Stepwise changes to a minibinder against a Streptomycetaceae immunity protein

The starting design was a 92-residue minibinder that lay with its second and third helices against the target, a contact-dependent growth inhibition system immunity protein from Streptomycetaceae. All structures and outcomes described here were computed, and none was tested experimentally.

Target sequence: MTPVPPVNRGRSPEELERDAWPDPPADATRLVTTVHALRRRPIGTLTVEDLRRLLGQQVGVPFVLPLALEILRRNPMAEGDLYEGDLLAAVLALPPEVWHASPHLAREARAVLAALPAPPPGRPPAVGAVGQRGLSSSRGPR

Starting design: MSKAEQVKEKVAKLFEKLEEKAEEEINNDDDDDTILLYRIMAKAQEPITEYFFELVARLGLDDEEQEEVKKFIKSQFARFLERVEQLLEARR

Modelled complex:
């Protein structure tokens, strides 16, 4: 008998959300079937590309986003299959309601941006604009 | 023409369209250069990813063909980024 895995990293997004999706139809596209499959893997096994794809489809976001931010804190230019920094770009593209629901994560995203080697002039960075609409729409964390 | 070459040609045409859209956005939007850069780069991810998977399924690419096309996609994104940076610089 294998031990029960740790709650956050040994669980899949499907398990963490407690929301079992139906199996995809037999004729589902590769994109759809891949997202369904990624949702069933232990979250600790997901690669940068897996996280980028889940975030781009807004799947498992409450559990995937903290992992993505952990990676970005160590390497803001983490690269999946498309380009250097594609994970960061996917995170920054998340809609405002994601950041409204998680002010703590919005602060972490702003910290990642503040650590970039060439912060933008005068105006807020892209996350600053996102933070204005999504990362900081509430009066503060709570 | 091989399957991989067919996919590369189709993907390159999609990048051409994305460049046109990026140029329109840059010319018509007063947002900061950094904001526009991240937004444009992020918006390109889904069209390219979806088209790649569509073509993989439609043409039946094997793993080696898929890896060849993925390398091409990275090179195309590098060109796309350079082009977007040039457009942003030119409007300063």
């Amino acid at each position: 008998m294998t031990p029960v895995p740790p709650v956050n990293r040994g669980r899949s997004p499907e398990e963490l959300e407690r929301d079992a999706w139906p199996d995809p139809p037999a004729d589902a596209t590769r994109l759809v079937t891949t997202v369904h499959a990624l949702r069933r893997r232990p979250i600790g096994t997901l690669t940068v590309e897996d996280l980028r794809r889940l975030l781009g489809q807004q799947v498992g976001v409450p559990f995937v986003l903290p992992l993505a931010l952990e990676i970005l804190r160590r390497n803001p230019m983490a690269e999946g299959d498309l380009y250097e920094g594609d994970l960061l770009a996917a995170v920054l593209a998340l809609p405002p309601e994601v950041w409204h629901a998680s002010p703590h994560l919005a602060r972490e995203a702003r910290a990642v941006l503040a650590a970039l080697p060439a912060p933008p002039p005068g105006r807020p960075p892209a996350v600053g604009a996102v933070g204005q609409r999504g990362l900081s729409s509430s009066r503060g964390p709570r | 023409m091989s399957k991989a070459e067919q996919v590369k040609e189709k993907v390159a045409k999609l990048f051409e369209k994305l460049e046109e859209k990026a140029e329109e956005e840059i010319n018509n939007d007063d947002d900061d250069d950094t904001i526009l850069l991240y937004r444009i780069m992020a918006k390109a991810q889904e069209p390219i990813t979806e088209y790649f998977f569509e073509l993989v399924a439609r043409l039946g690419l094997d793993d080696e063909e898929q890896e060849e096309v993925k390398k091409f996609i990275k090179s195309q994104f590098a060109r796309f980024l350079e082009r977007v940076e040039q457009l942003l610089e030119a409007r300063r």

Along binder helix 2, Tyr38 and Ala42 covered a nonpolar target patch (Leu88, Ala89, Leu92), Met41, Gln45, Glu46 and Thr49 met the target around Tyr83, Arg52 and Gln57, and Glu50 and Phe53 reached target Arg30, Leu31 and Arg53. From helix 3, Lys70, Lys74 and Phe77 engaged the target loop spanning Glu79 to Tyr83. Each step altered the working design, the best one up to that point.

1. L81R replaced a helix 3 leucine that had no stable contact with the target. The change was predicted to be beneficial and was kept. Arg81 made no lasting contact either, but the binder shifted: its Glu50 gained a hydrogen bond to the target's Leu31 backbone and a salt bridge with target Arg53, while contacts with target Asp81 and the packing of Phe53 against Arg53 were lost. The benefit was probably indirect.

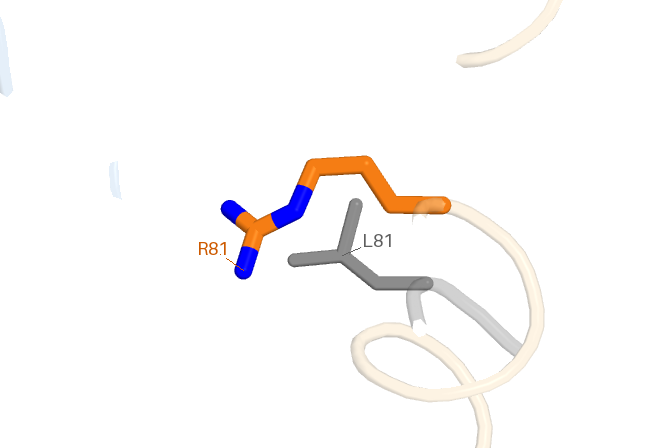
L81R, with the old side chain gray and the new one orange; target residues, otherwise blue, are too distant to appear. Throughout, dashed lines are the polar contacts of just the one model drawn; the text follows the consensus of the predictions, so the two can differ.

2. F53Q exchanged a helix 2 ring resting on target Arg30 for an amide. The predicted effect was neutral, and the working design stood. Gln53 still lay against Arg30 and hydrogen-bonded to target Arg53, but binder Glu50 lost its backbone bond, perhaps cancelling the gain.

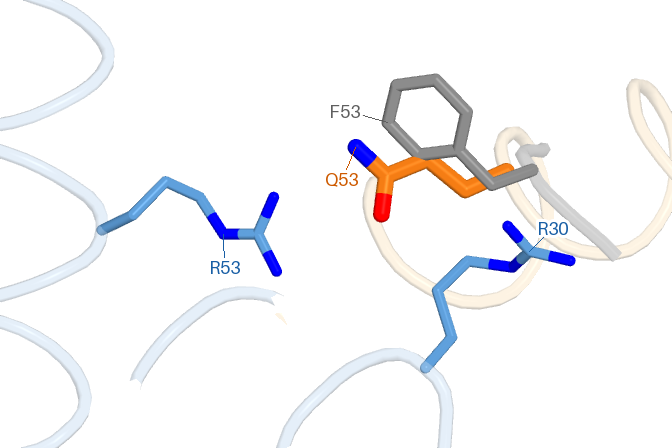
F53Q beside target Arg30 and Arg53.

3. E50R and F53L altered the glutamate bonded to target Leu31 and Arg53 and the phenylalanine on target Arg30. The pair underperformed in silico and was dropped. Both new residues touched Leu31 and Leu53 retained Arg30, but the glutamate's polar bonds vanished. In the shifted pose, binder Met41 and Gln45 lost hydrogen bonds to target Tyr83 and Arg52, respectively. A positive charge may have suited this arginine-rich surface poorly, though neither change was isolated.

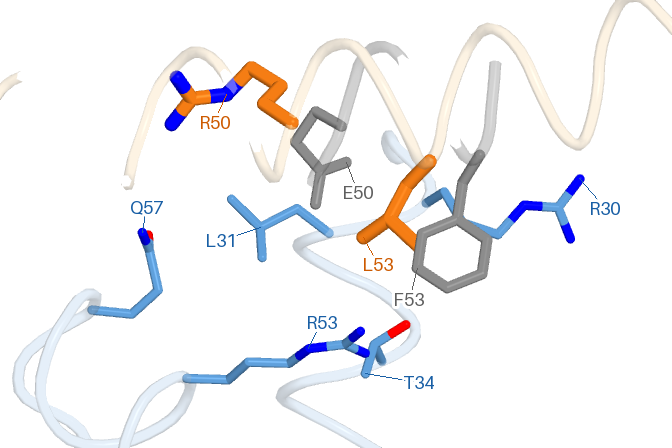
E50R and F53L with target Arg30, Leu31 and Arg53.

4. Q45S and E46D shortened neighbouring helix 2 residues. Gln45 had contacted target Arg52, Leu82, Tyr83 and Asp86, and Glu46 target Leu31 and Gln57. Predicted to bind more tightly, this variant became the working design. Ser45 kept only a hydrogen bond to Tyr83, while Asp46 retained the glutamate's partners and added a salt bridge with Arg52. The binder moved, and its Glu50 lost the bridge to target Arg53. The smaller serine may have freed Arg52 to pair with the aspartate.

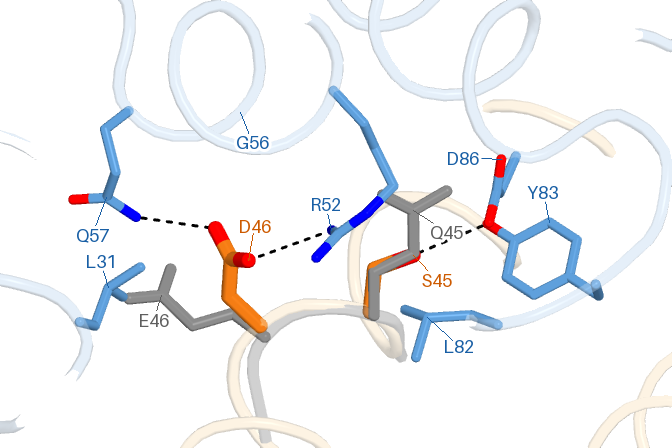
Q45S and E46D among target Leu31, Arg52, Gln57 and Tyr83.

5. Y38F removed the hydroxyl from the helix 2 tyrosine lying on target Leu88, Ala89 and Leu92. It was predicted to be neutral and was not adopted. Phe38 held the same patch and also reached target Met77 and Leu116, suggesting that the hydroxyl was dispensable.

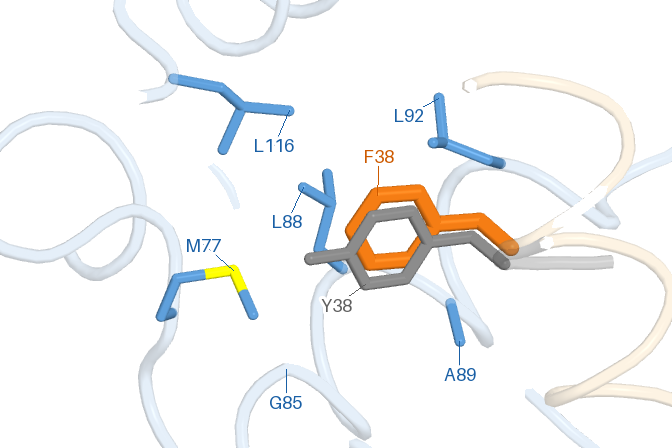
Y38F against target Met77, Leu88, Ala89, Leu92 and Leu116.

6. D31W changed a binder loop residue with no regular partner, and E50K reversed the charge of the glutamate bonded to the target's Leu31 backbone. Together they were predicted to diminish binding and were discarded. Neither new side chain settled on the target, and binder Asp46 lost its salt bridge. Lysine cannot accept a hydrogen bond as glutamate does, a plausible cause, although the tryptophan may have contributed.

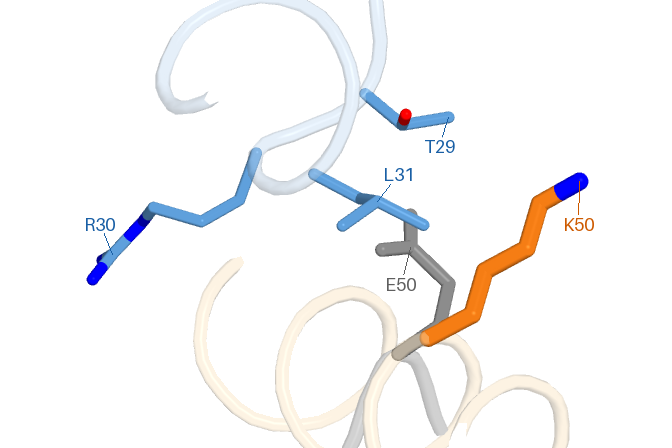
E50K near target Thr29, Arg30 and Leu31.

7. D31E lengthened the same unengaged loop aspartate. Predicted binding stayed about level, so the change was left out. Glu31 formed a salt bridge with target Arg133, which may have been too exposed to water to add much.

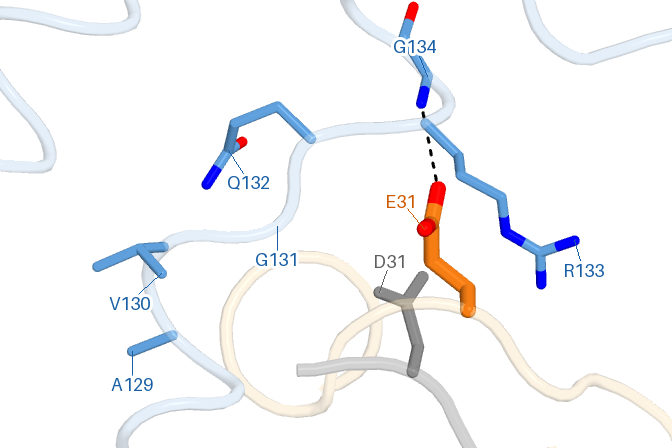
D31E alongside target residues Ala129 to Gly134.

8. R92E reversed the charge of the binder's C-terminal arginine, which sat near the similarly charged target Arg123. The variant performed about as well in silico and was not retained. The pose shifted and Glu92 found no stable partner, so any repulsion it relieved was probably minor.

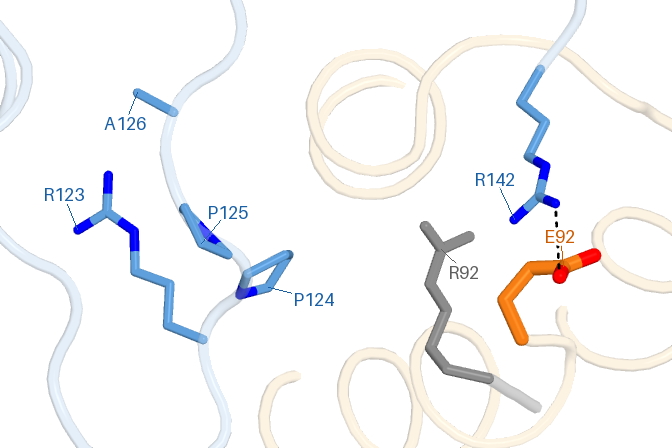
R92E near target Arg123, Pro124 and Arg142.

9. S45T added a methyl group to the serine bonded to target Tyr83, and L88W enlarged a helix 3 residue without sustained target contact. The pair was predicted to be strongly deleterious and was rejected. The Tyr83 bond disappeared, and the binder shifted, bringing its Thr45, Thr49 and Lys74 against target Leu82; Trp88 remained unengaged. A branched residue may have fitted position 45 poorly, but the tryptophan could not be excluded as a cause.

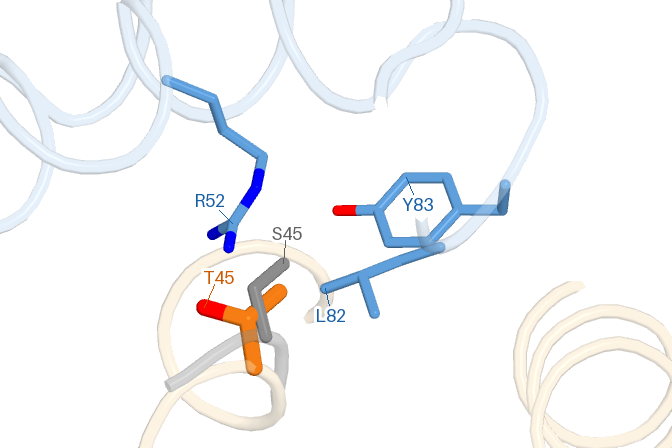
S45T with target Arg52, Leu82 and Tyr83.

10. D32E extended a binder loop aspartate that grazed target Ala129 and Val130. The variant underperformed by a wide margin in silico and was dropped. It could not be placed reliably on the target, leaving no contacts to explain the result.

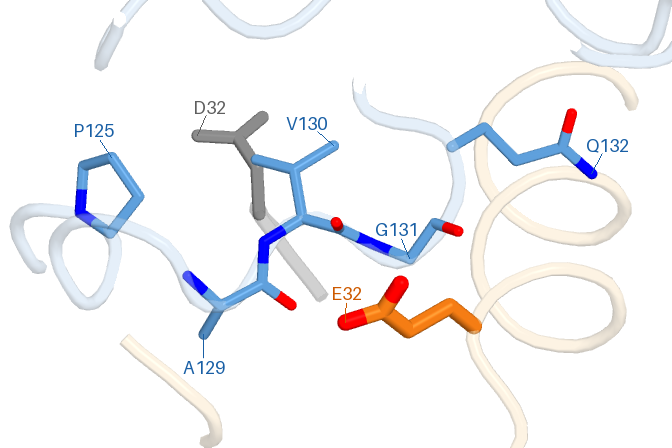
D32E, overlaid on the earlier pose, near target Ala129 and Val130.

11. R39Q and E50L removed charges from helix 2, where Arg39 had brushed target Ala93 and Glu50 had bonded to target Leu31. The variant was predicted to bind more weakly and was set aside. Gln39 hydrogen-bonded to the target's Leu92 backbone, while Leu50 touched Leu31 without bonding to it. Nonpolar contact may have been an inadequate substitute for the glutamate, though the effects were not separated.

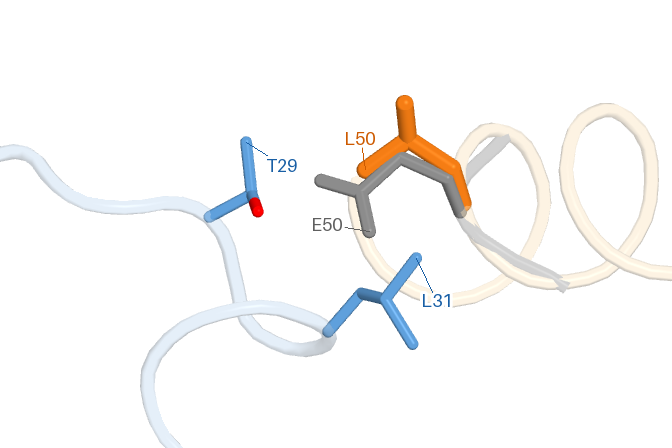
E50L near target Thr29 and Leu31, with the old binder overlaid on the new pose.

12. R92I put a nonpolar residue in place of the terminal arginine near target Arg123. The prediction was neutral, and arginine stayed. Ile92 only skimmed Arg123, again suggesting that the like charges cost little.

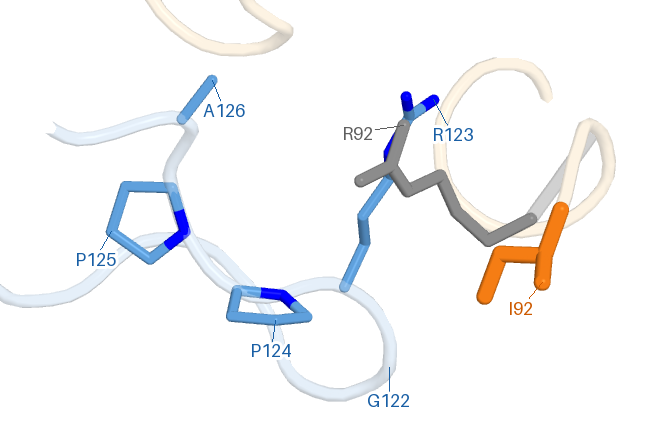
R92I beside target residues Gly122 to Ala126.

13. A57D introduced an acid at a helix 2 position that lacked a consistent partner. It neither outperformed nor underperformed the working design in silico and was not kept. The binder shifted and Asp57 paired with target Arg30, a bridge that perhaps only repaid the cost of shedding water from the charges.

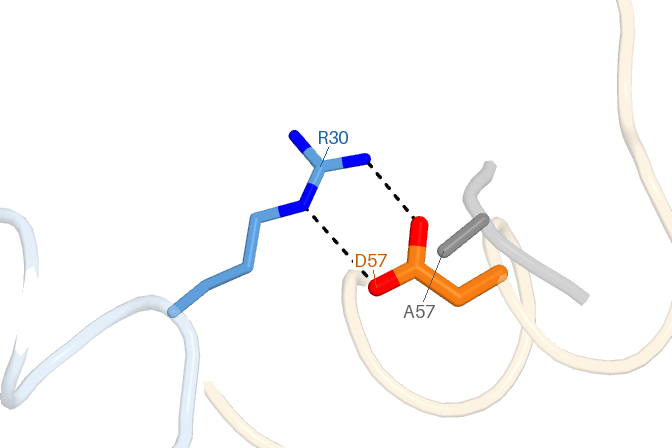
A57D with target Arg30.

14. L88I swapped the binder's unengaged helix 3 leucine for its isomer. This was predicted to be neutral, and leucine remained. Ile88 also made no persistent contact, consistent with a position outside the interface.

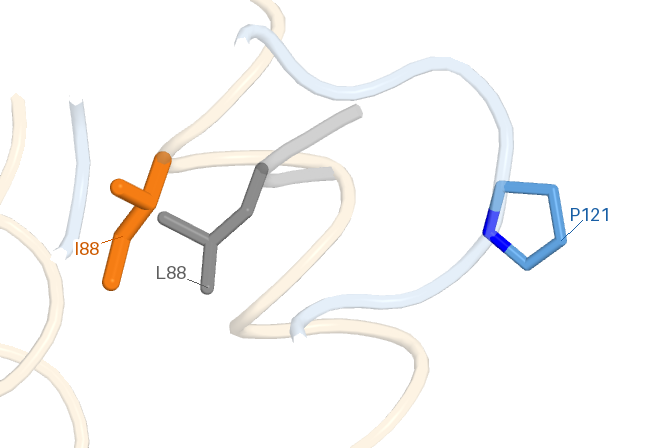
L88I near target Pro121.

15. T34V and Y38L changed helix 2, where Thr34 had lightly touched target Leu113 and Leu116, and Tyr38 had covered target Leu88, Ala89 and Leu92. Weaker binding was predicted, and neither was kept. In a shifted pose, Leu38 held that patch and added target Val130, while Val34 grazed target Val130 and Gly131. These contacts did not clearly explain the loss.

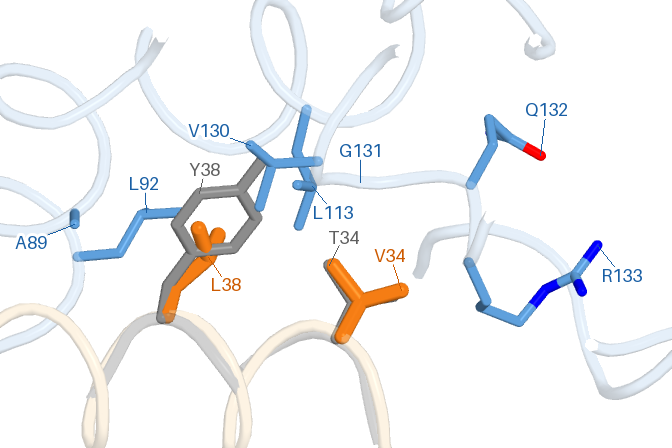
T34V and Y38L near target Leu92, Leu113 and Val130, with the old binder overlaid on the new pose.

16. Y38N and R92Y replaced the tyrosine on that nonpolar patch and the arginine near target Arg123. The combination was predicted to be neutral and was not carried forward. Asn38 kept target Ala89 and Leu92 but lost Leu88, and Tyr92 lay against Arg123. Either the ring at position 38 was unnecessary or the changes offset each other.

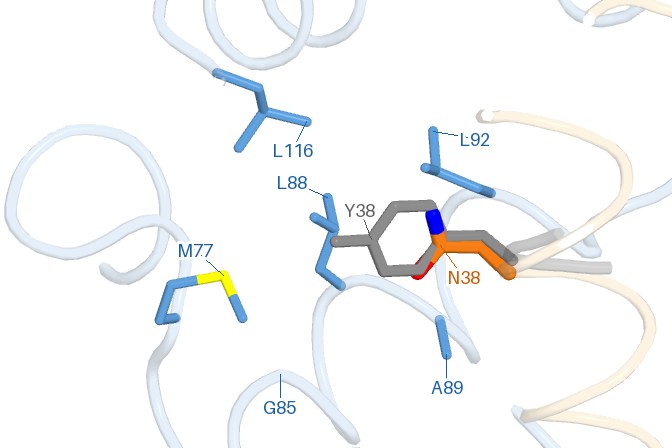
Y38N facing target Leu88, Ala89 and Leu92.

17. A42E enlarged the helix 2 alanine resting on target Ala89. Predicted binding hardly changed, and alanine was retained. Glu42 spread across target Ala89, Ala90 and Ala93, while binder Ser45 and Glu50 lost their hydrogen bonds and Asp46 its salt bridge. The added packing may have compensated, or those bonds mattered less than earlier steps suggested.

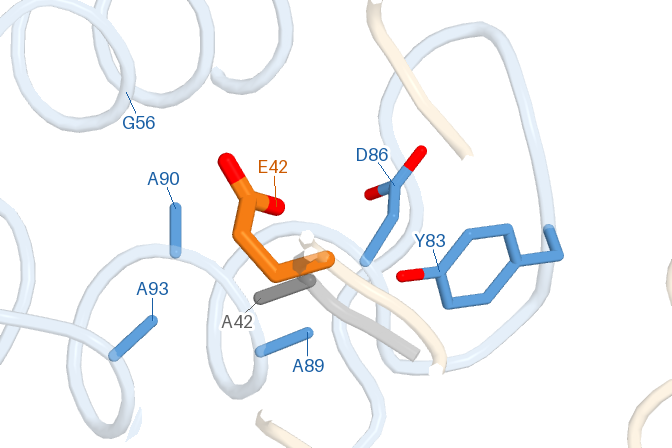
A42E with target Tyr83, Ala89, Ala90 and Ala93.

18. R92K exchanged the terminal arginine near target Arg123 for another basic residue. It roughly matched the working design in silico and was not adopted. The pose moved and Lys92 lay near target Arg133, apparently trading one like-charged neighbour for another.

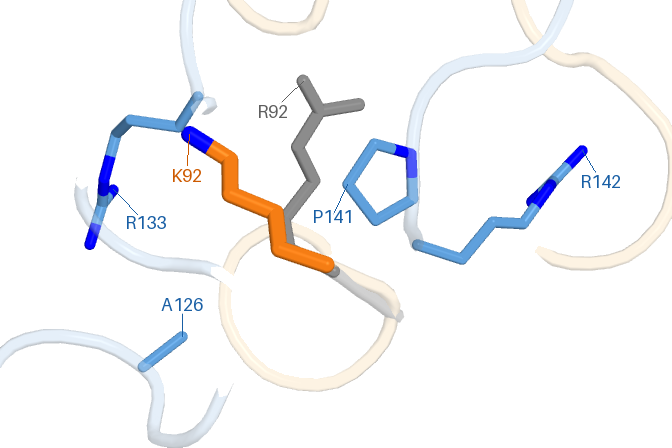
R92K near target Arg133 and Arg142, with the old binder overlaid on the new pose.

The best design was that of step 4, carrying L81R, Q45S and E46D. It outperformed the starting design in silico, and its interface was predicted with confidence.

Final design: MSKAEQVKEKVAKLFEKLEEKAEEEINNDDDDDTILLYRIMAKASDPITEYFFELVARLGLDDEEQEEVKKFIKSQFARFRERVEQLLEARR

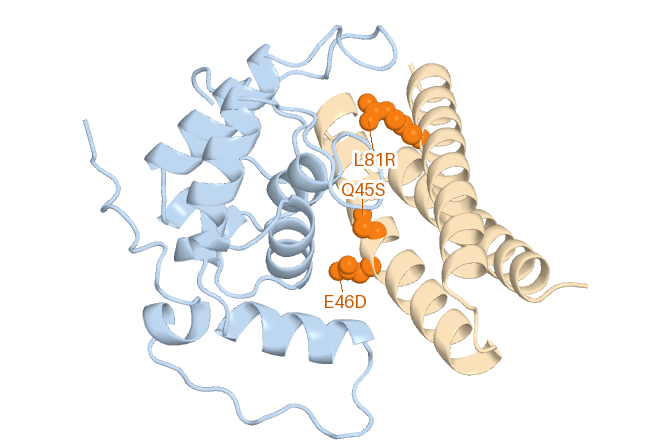
The final complex, with the target pale blue, the binder pale orange and side chains differing from the start as orange spheres.

The predictions favored a binder with nonpolar packing beside an acidic stretch of helix 2. Binder Ile35, Tyr38 and Ala42 covered the target patch of Leu88, Ala89, Leu92 and Leu113, with phenylalanine serving equally at position 38. Binder Met41 and Phe77 lay against target Tyr83, Lys74 paired with target Glu79, and either phenylalanine or glutamine at position 53 rested on target Arg30. At the centre, the favored combination was a small polar Ser45 with a short acidic Asp46 facing target Arg52 and Gln57, plus Glu50 at the target's Leu31 backbone. Binder Arg81 was preferred to leucine despite lacking a stable contact.

The predictions disfavored D32E and, in paired changes only, basic or nonpolar residues at position 50, S45T with L88W, and T34V with Y38L. They gave no reward for extra salt bridges from binder positions 31 and 57, or for replacing its terminal arginine.